The target was an acyltransferase from Solimonas, possibly a single domain of it. The site centred on a strand running through a short loop into a helix, and the binder was a nanobody. All structures and binding outcomes here were predicted by a model, and none was measured experimentally.

Target sequence: MVDARDPDAGRTGLTPPATALYGHAEYTQTALKLITRTHLRLCLFSPELDRRVWGHPGLVELLRAFALRSAHAEIRILVHRPQRIAQASHRLVELARRLPSRIRIREVSEERRSFLEEYVIGDELAVLRKRRHDDAEAQWYDHAPMEARRLRRRFDALWDESLPARELAELRI

Starting nanobody, numbered sequentially along the chain: QVQLVESGGALVQPGGSLRLSCAASGFTLSDAINRWYRQAPGKEREWVAGMAIDPSLTSYEDSVKGRFTISRDDARNTVYLQMNSLKPEDTAVYYCNVPLDPDYWGQGTQVTVSS

The two are predicted to dock like this:
């Protein structure tokens, strides 16, 4: 039996098949794996910063350890509406307040709130994403440097035009 | 050889309870993600509940949250779906699933909720 690659796929590389995930439990477990593998930069586009996932205690502890491991480690987070996130306590937001130079959260412009996806990029290698942030189904790309690099450029462009999420930076008594 | 066998499906009245079982042989359930799906007549199969490899990580489809509970007995190598406050909309064939390569599925067990 002969394996053949299609050299004329129309791109410079092949995108590996995604692993389908269902529900916040599988998503959270996979996010833990992604964080463990990330060495320099974690980029998170999460419209509502779902606290079932991004407020999970074990996940937040891994992010803290990652952020403190090296002077070059950083976490960048884009959200839609920081006011809505601030309405209840959130463990990752609390961590970001304690590590403001390492964990930075910005609010996208109102025009960009039409972007309803969620994605996480570990360095330029791994991608965890939902087509809509409120979907039960997610896609895991364990090693997809082309896709990771493409999403990272998109993330960086949004990041550069976004403003600090001031509602999340203030300590509340 | 991997085998999943569901049991416990029955006819129940609305508001009733059932506990489904899925006994596994040929591999250890605690080494993999465990899922429950259901398929109503004329509809696509839909995810209902899941347990990650860490058994404290569980999640549920919105319409069953608070009513259904997934659990596992590692000594019996069996995953369960406790279904409370059953509604006619829960009528379906229920399947357990372990998403390995290849995916493993049981043959299903019928749950009917009817007054």
């Amino acid at each position: 039996m002969v394996d053949a690659r299609d050299p004329d796929a129309g791109r410079t590389g092949l995108t590996p098949p995604a692993t389908a995930l269902y529900g916040h439990a599988e998503y959270t477990q996979t996010a833990l794996k992604l964080i463990t593998r990330t060495h320099l930069r974690l980029c998170l586009f999460s419209p509502e910063l779902d606290r079932r996932v991004w407020g999970h205690p074990g996940l937040v502890e891994l992010l803290r350890a990652f952020a403190l491991r090296s002077a070059h480690a950083e976490i960048r987070i884009l959200v839609h509406r920081p006011q809505r996130i601030a309405q209840a306590s959130h463990r990752l937001v609390e961590l970001a307040r304690r590590l403001p130079s390492r964990i930075r959260i910005r609010e996208v412009s109102e025009e960009r709130r039409s972007f309803l996806e969620e994605y996480v990029i570990g360095d330029e290698l791994a991608v965890l994403r939902k087509r809509r942030h409120d979907d039960a189904e997610a896609q895991w790309y364990d090693h997809a440097p082309m896709e990771a690099r493409r999403l990272r450029r998109r993330f960086d462009a949004l990041w550069d035009e976004s403003l600090p999420a001031r509602e999340l930076a203030e300590l509340r008594i | 050889q991997v085998q999943l066998v569901e049991s416990g499906g029955a006819l129940v009245q609305p508001g009733g309870s059932l506990r489904l079982s899925c006994a596994a042989s040929g591999f250890t359930l605690s080494d993999a993600i465990n899922r429950w799906y259901r398929q109503a007549p004329g509809k696509e199969r839909e995810w209902v509940a899941g347990m990650a490899i860490d058994p404290s990580l569980t999640s549920y489809e919105d319409s069953v949250k608070g009513r259904f509970t997934i659990s596992r007995d590692d000594a019996r190598n069996t995953v369960y779906l406790q279904m409370n406050s059953l509604k006619p909309e829960d009528t379906a064939v229920y399947y357990c699933n372990v998403p390995l390569d290849p995916d493993y599925w049981g043959q299903g067990t019928q749950v009917t909720v009817s007054s």

On the target, Ala20 to Tyr22 formed the strand, Gly23 the loop, and His24, Ala25, Glu26, Thr28 and Gln29 the adjoining helical surface. The nanobody met this stretch with Ile33 and Arg35 of CDR1, framework Trp47, and several CDR2 residues between Ala52 and Ser59. Each substitution was made in the current lead, initially this starting nanobody, and judged against it.

Step 1, leucine 57 to histidine, was expected to hurt binding badly. In CDR2, Leu57 had rested against the target's Ala25, Thr28 and Gln29, whereas the variant could not be placed with confidence. A polar ring may have been a poor replacement for an aliphatic side chain on this helix face.

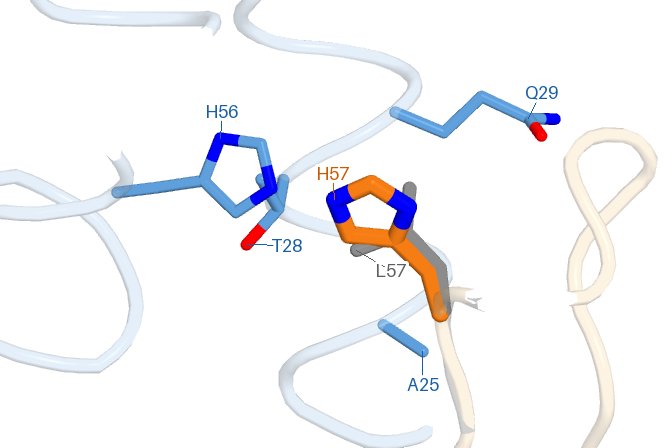
Leucine 57 (gray) to histidine (orange), overlaid on the earlier pose, with target Ala25, Thr28, Gln29 and His56 in blue. Here and below, any dashes link polar atoms that lie close in one sampled model; the discussion ignores those that don't recur across predictions.

Step 2 changed arginine 35 to tyrosine and was expected to hurt severely. Arg35 had formed a salt bridge with target Glu26, hydrogen-bonded to the Ala20 backbone and lain against Tyr22. No reliable complex emerged with tyrosine, plausibly because it lacked the charge to pair with Glu26.

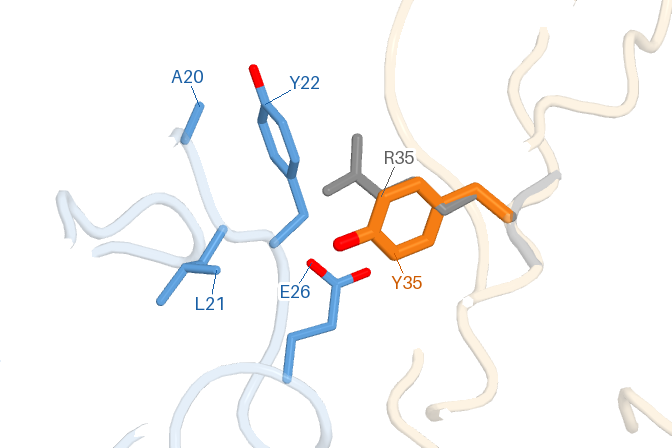
Arginine 35 to tyrosine, overlaid on the earlier pose, with target Ala20, Leu21, Tyr22 and Glu26.

In step 3, alanine 52 to leucine was expected to hurt a great deal. The methyl group of Ala52 had touched target Ala25 and Gln29. Leucine left the binding mode uncertain, suggesting too much bulk so close to the helix.

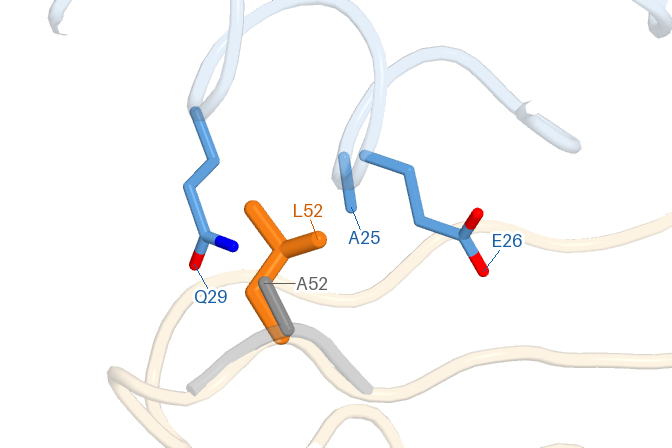
Alanine 52 to leucine, overlaid on the earlier pose, with target Ala25, Glu26 and Gln29.

Step 4, isoleucine 33 to asparagine, was expected to help, and the variant became the current lead. Asn33 kept the packing against target Glu26 and added a hydrogen bond to Gln29, which also gained one from the backbone of binder Asp54. An amide probably suited these polar neighbours better than a hydrocarbon did.

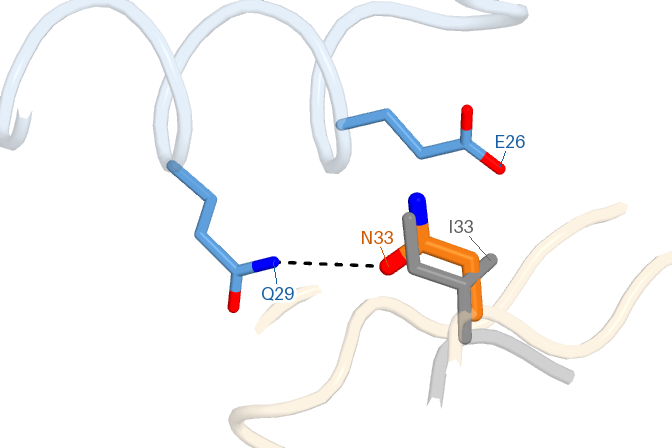
Isoleucine 33 to asparagine, beside target Glu26 and Gln29.

Alanine 52 to glycine, in step 5, was expected to hurt sharply. Alanine's contact with target Ala25 and Gln29 gave way to an unresolved placement. Removing the methyl group may have left a gap and loosened CDR2.

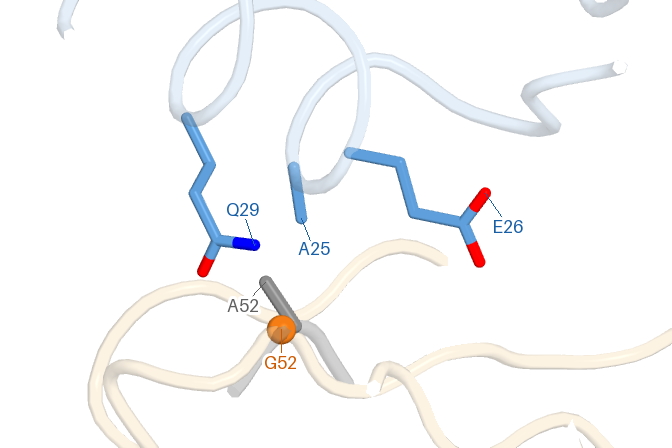
Alanine 52 to glycine, beside target Ala25, Glu26 and Gln29.

Step 6, leucine 57 to methionine, was expected to make little difference, so leucine stayed. In the current lead, Leu57 touched target Ala25 and Gln29, and methionine reached Thr28 as well. A flexible hydrophobic chain seemed acceptable here, though the added contact brought no evident gain.

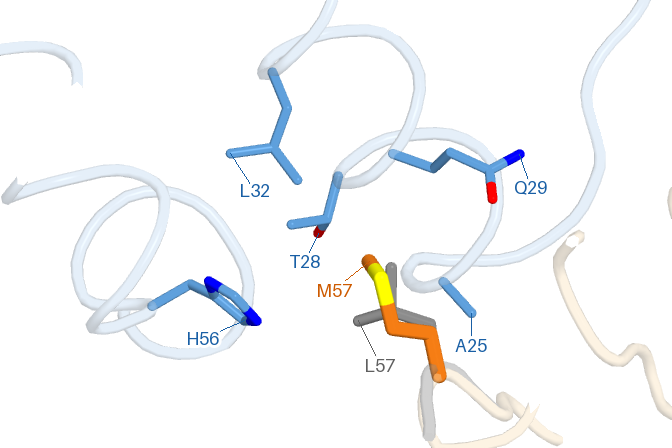
Leucine 57 to methionine, with target Ala25, Thr28, Gln29, Leu32 and His56.

Step 7 took arginine 35 to leucine, which was expected to hurt heavily. Arginine's links to target Ala20, Tyr22 and Glu26 were replaced by no dependable arrangement. Leucine offered a hydrophobic surface but could supply neither the salt bridge nor the side-chain hydrogen bond.

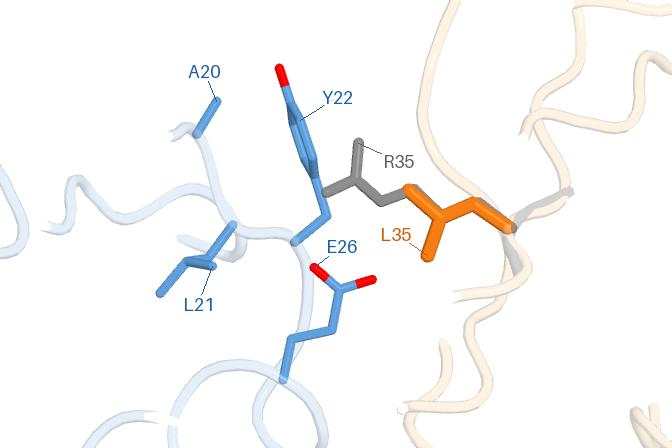
Arginine 35 to leucine, overlaid on the earlier pose, with target Ala20, Leu21, Tyr22 and Glu26.

In step 8, arginine 35 to valine was also expected to hurt greatly. The variant had no convincing position on the target. Short and uncharged, valine presumably could not span target Ala20 on the strand and Glu26 on the helix as arginine had.

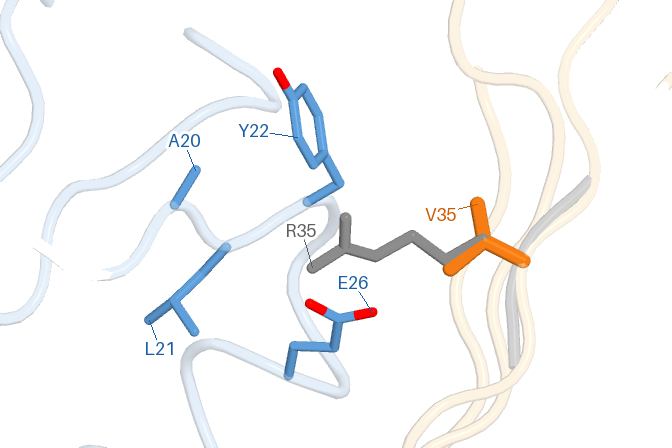
Arginine 35 to valine, overlaid on the earlier pose, with target Ala20, Leu21, Tyr22 and Glu26.

Step 9, alanine 52 to valine, was expected to help and was carried forward with Asn33. Valine kept the contacts with target Ala25 and Gln29 and added Glu26, although Gln29 lost its hydrogen bond to binder Asp54 and its packing with Leu57. Valine seemed to fill a space that glycine and alanine underfilled and leucine overran.

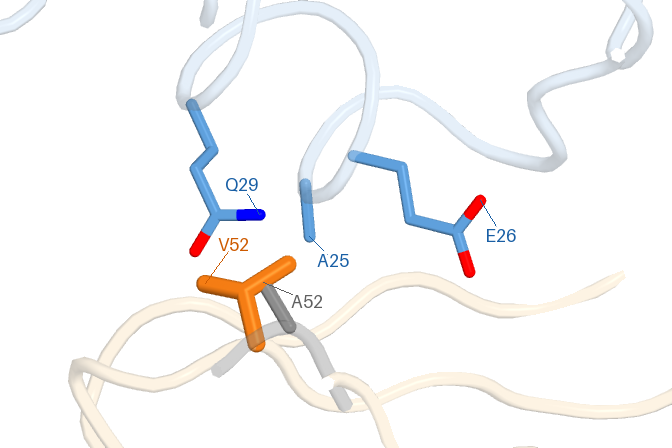
Alanine 52 to valine, beside target Ala25, Glu26 and Gln29.

Leucine 57 to isoleucine, step 10, was expected to hurt badly. Leu57 had by then been lying on target Ala25 and Thr28, but its isomer yielded no trustworthy complex. Since methionine had been tolerated, branching next to the backbone may have been the difficulty.

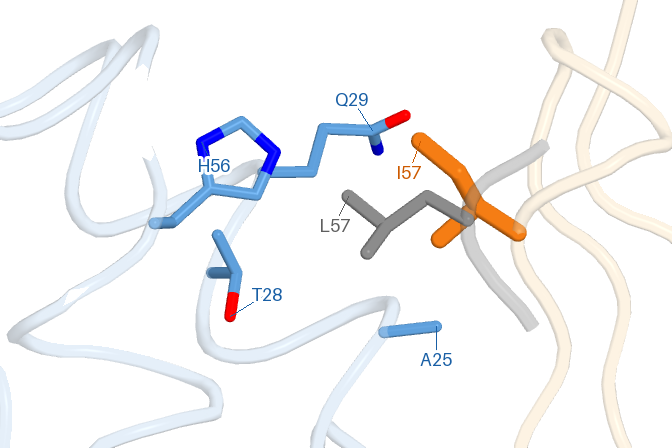
Leucine 57 to isoleucine, with target Ala25, Thr28, Gln29 and His56.

Step 11 returned asparagine 33 to isoleucine and was expected to hurt severely. Asn33 had packed against target Glu26 and hydrogen-bonded to Gln29, and without it the placement became doubtful. The starting design had docked with isoleucine, so the amide may have mattered more once Val52 was present.

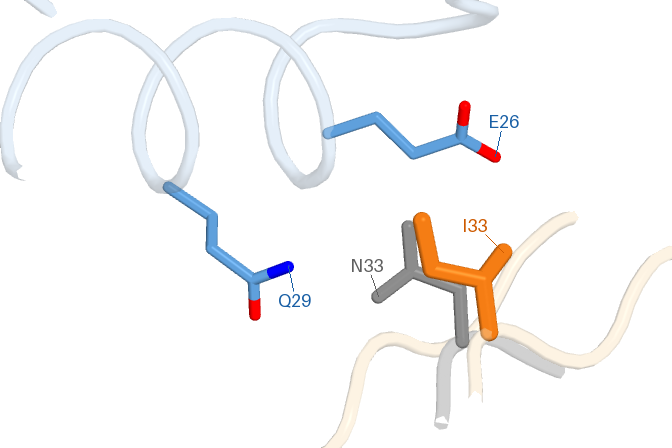
Asparagine 33 to isoleucine, beside target Glu26 and Gln29.

In step 12, valine 52 to asparagine was expected to hurt a great deal. Valine's fit against target Ala25, Glu26 and Gln29 gave way to an uncertain binding mode. Asparagine was of similar size, so the cost may have come from enclosing a polar group without suitable partners.

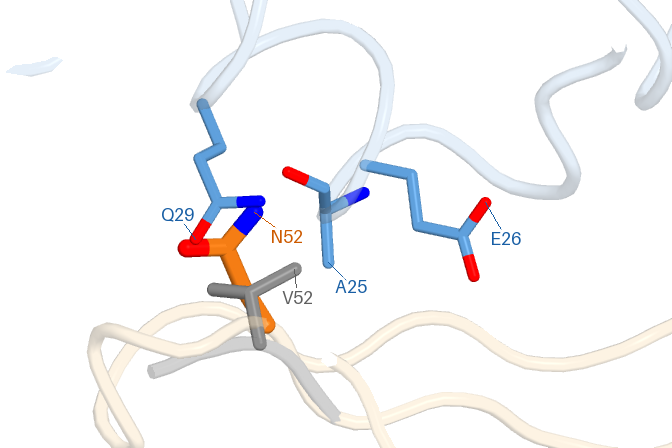
Valine 52 to asparagine, overlaid on the earlier pose, with target Ala25, Glu26 and Gln29.

Step 13, aspartate 54 to threonine, was expected to help and joined the current lead. Asp54 had made no persistent target contact, whereas the Thr54 backbone hydrogen-bonded to target Gln29, replacing the bond from binder Ile53. Neighbouring Pro55 newly settled against target Gln29, Leu32 and His56. The benefit therefore probably came from a repositioned CDR2 loop more than from the threonine side chain touching the target.

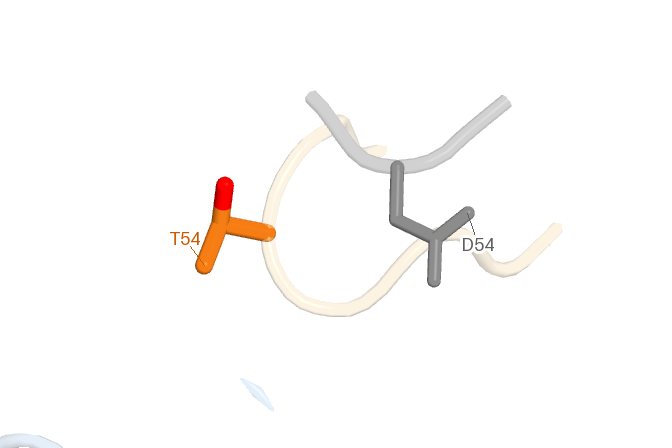
Aspartate 54 to threonine, with the old binder overlaid on the new pose and no target residue near enough to draw.

Step 14 changed serine 59 to glycine and was expected to hurt sharply. Ser59 of CDR2 had nestled against target Gly23, His24 and Ala25 and hydrogen-bonded to the Ala25 backbone. Glycine only grazed His24 and Ala25. Backbone amides in the first turn of a helix lack partners within it, which may explain the value of a hydroxyl here.

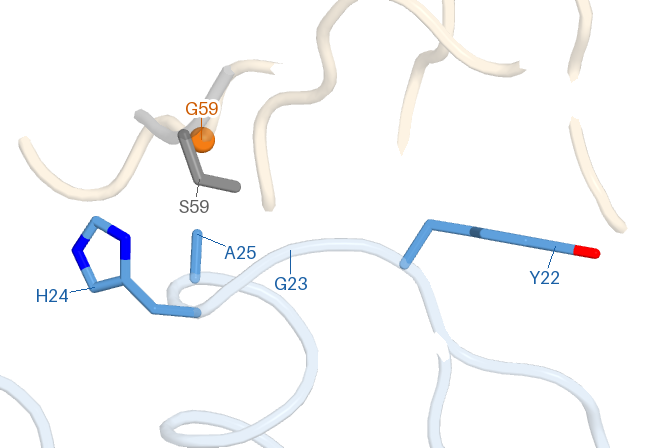
Serine 59 to glycine, with target Tyr22, Gly23, His24 and Ala25.

Valine 52 to glycine, in step 15, was expected to hurt heavily. With no side chain left to meet target Ala25, Glu26 and Gln29, the nanobody was not reliably positioned. As in step 5, this space apparently needed filling.

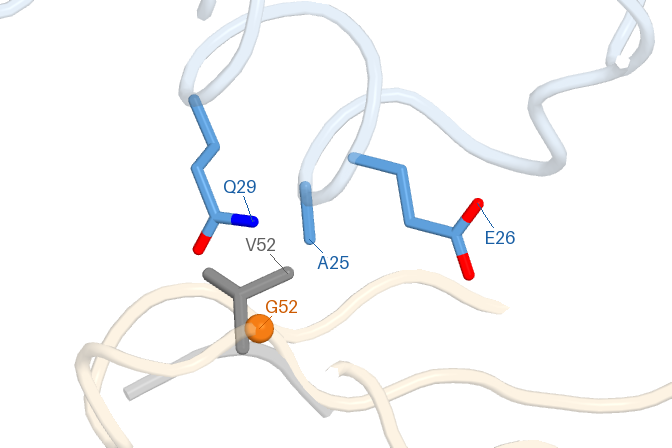
Valine 52 to glycine, beside target Ala25, Glu26 and Gln29.

Step 16, serine 59 to threonine, was expected to hurt greatly. Threonine retained a hydroxyl, yet no credible complex replaced serine's fit against target Gly23, His24 and Ala25. There was probably no room for an extra methyl group so near the target backbone.

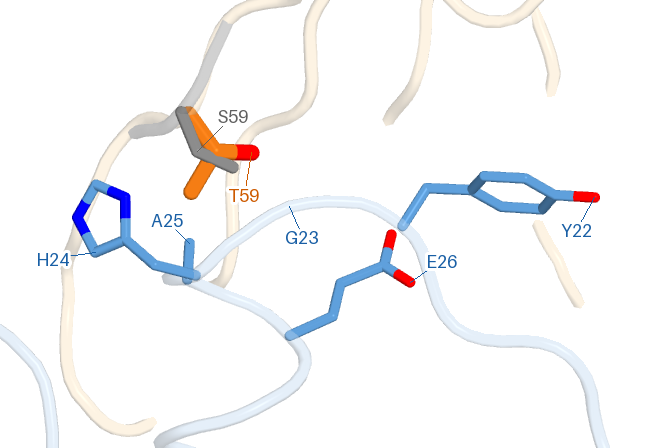
Serine 59 to threonine, overlaid on the earlier pose, with target Tyr22 through Glu26.

In step 17, leucine 57 to phenylalanine was expected to hurt badly. The ring kept leucine's contacts with target Ala25, Thr28 and His56 and added His24, so the contacts alone did not explain the loss.

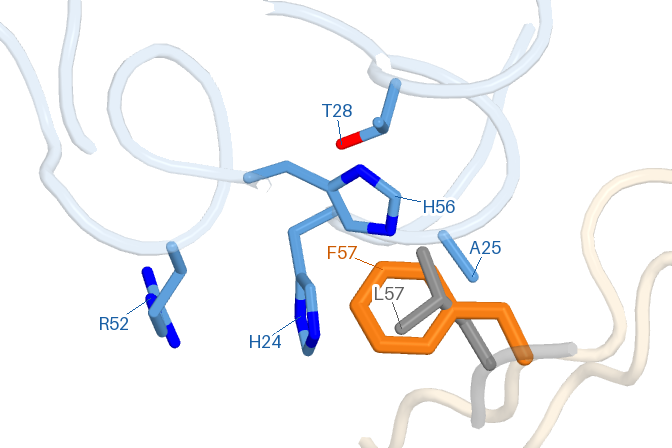
Leucine 57 to phenylalanine, with target His24, Ala25, Thr28, Arg52 and His56.

Step 18, aspartate 101 to proline, was expected to leave binding about the same and was not kept. Neither residue at this CDR3 position made lasting contact with the target, consistent with the neutral outcome.

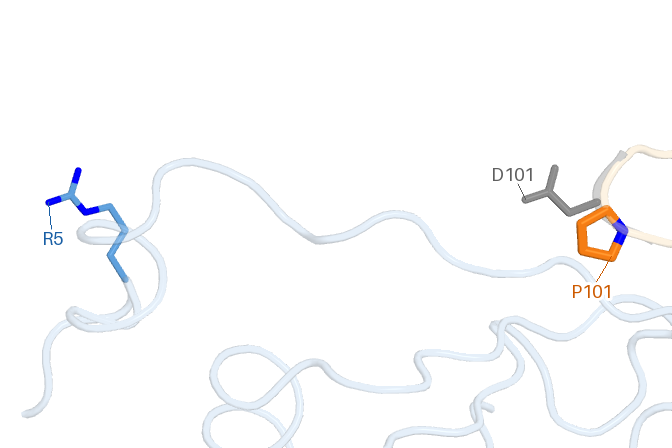
Aspartate 101 to proline, with target Arg5.

The best design combined isoleucine 33 to asparagine, alanine 52 to valine and aspartate 54 to threonine. It was predicted to bind far better than the starting nanobody, with a confidently modelled interface.

Final sequence: QVQLVESGGALVQPGGSLRLSCAASGFTLSDANNRWYRQAPGKEREWVAGMVITPSLTSYEDSVKGRFTISRDDARNTVYLQMNSLKPEDTAVYYCNVPLDPDYWGQGTQVTVSS

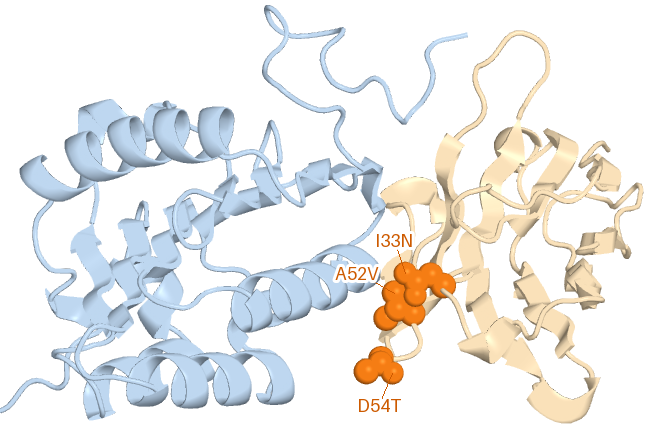
The whole final complex, with the target pale blue, the binder pale orange and the side chains that differ from the start as orange spheres.

Overall, the predictions favoured a binder that held the target's strand and helix through CDR1 and CDR2. In CDR1 they favoured arginine at 35, linking target Ala20, Tyr22 and Glu26, and asparagine at 33, hydrogen-bonding to Gln29. In CDR2 they favoured a compact hydrophobic valine at 52, leucine or methionine at 57, and serine's small hydroxyl at 59. Threonine was preferred to aspartate at 54, apparently because it brought Pro55 onto the target. Framework Trp47 lay against target Tyr22, Gly23 and Ala136, and binder Lys65 remained near the like-charged target Arg52, but neither position was varied.

The predictions argued against uncharged replacements at binder position 35, isoleucine at 33, glycine, leucine or asparagine at 52, rings or branching next to the backbone at 57, and either shrinking or enlarging Ser59. Close fit appeared to matter more than chemical resemblance, since even leucine to isoleucine and serine to threonine were expected to hurt badly.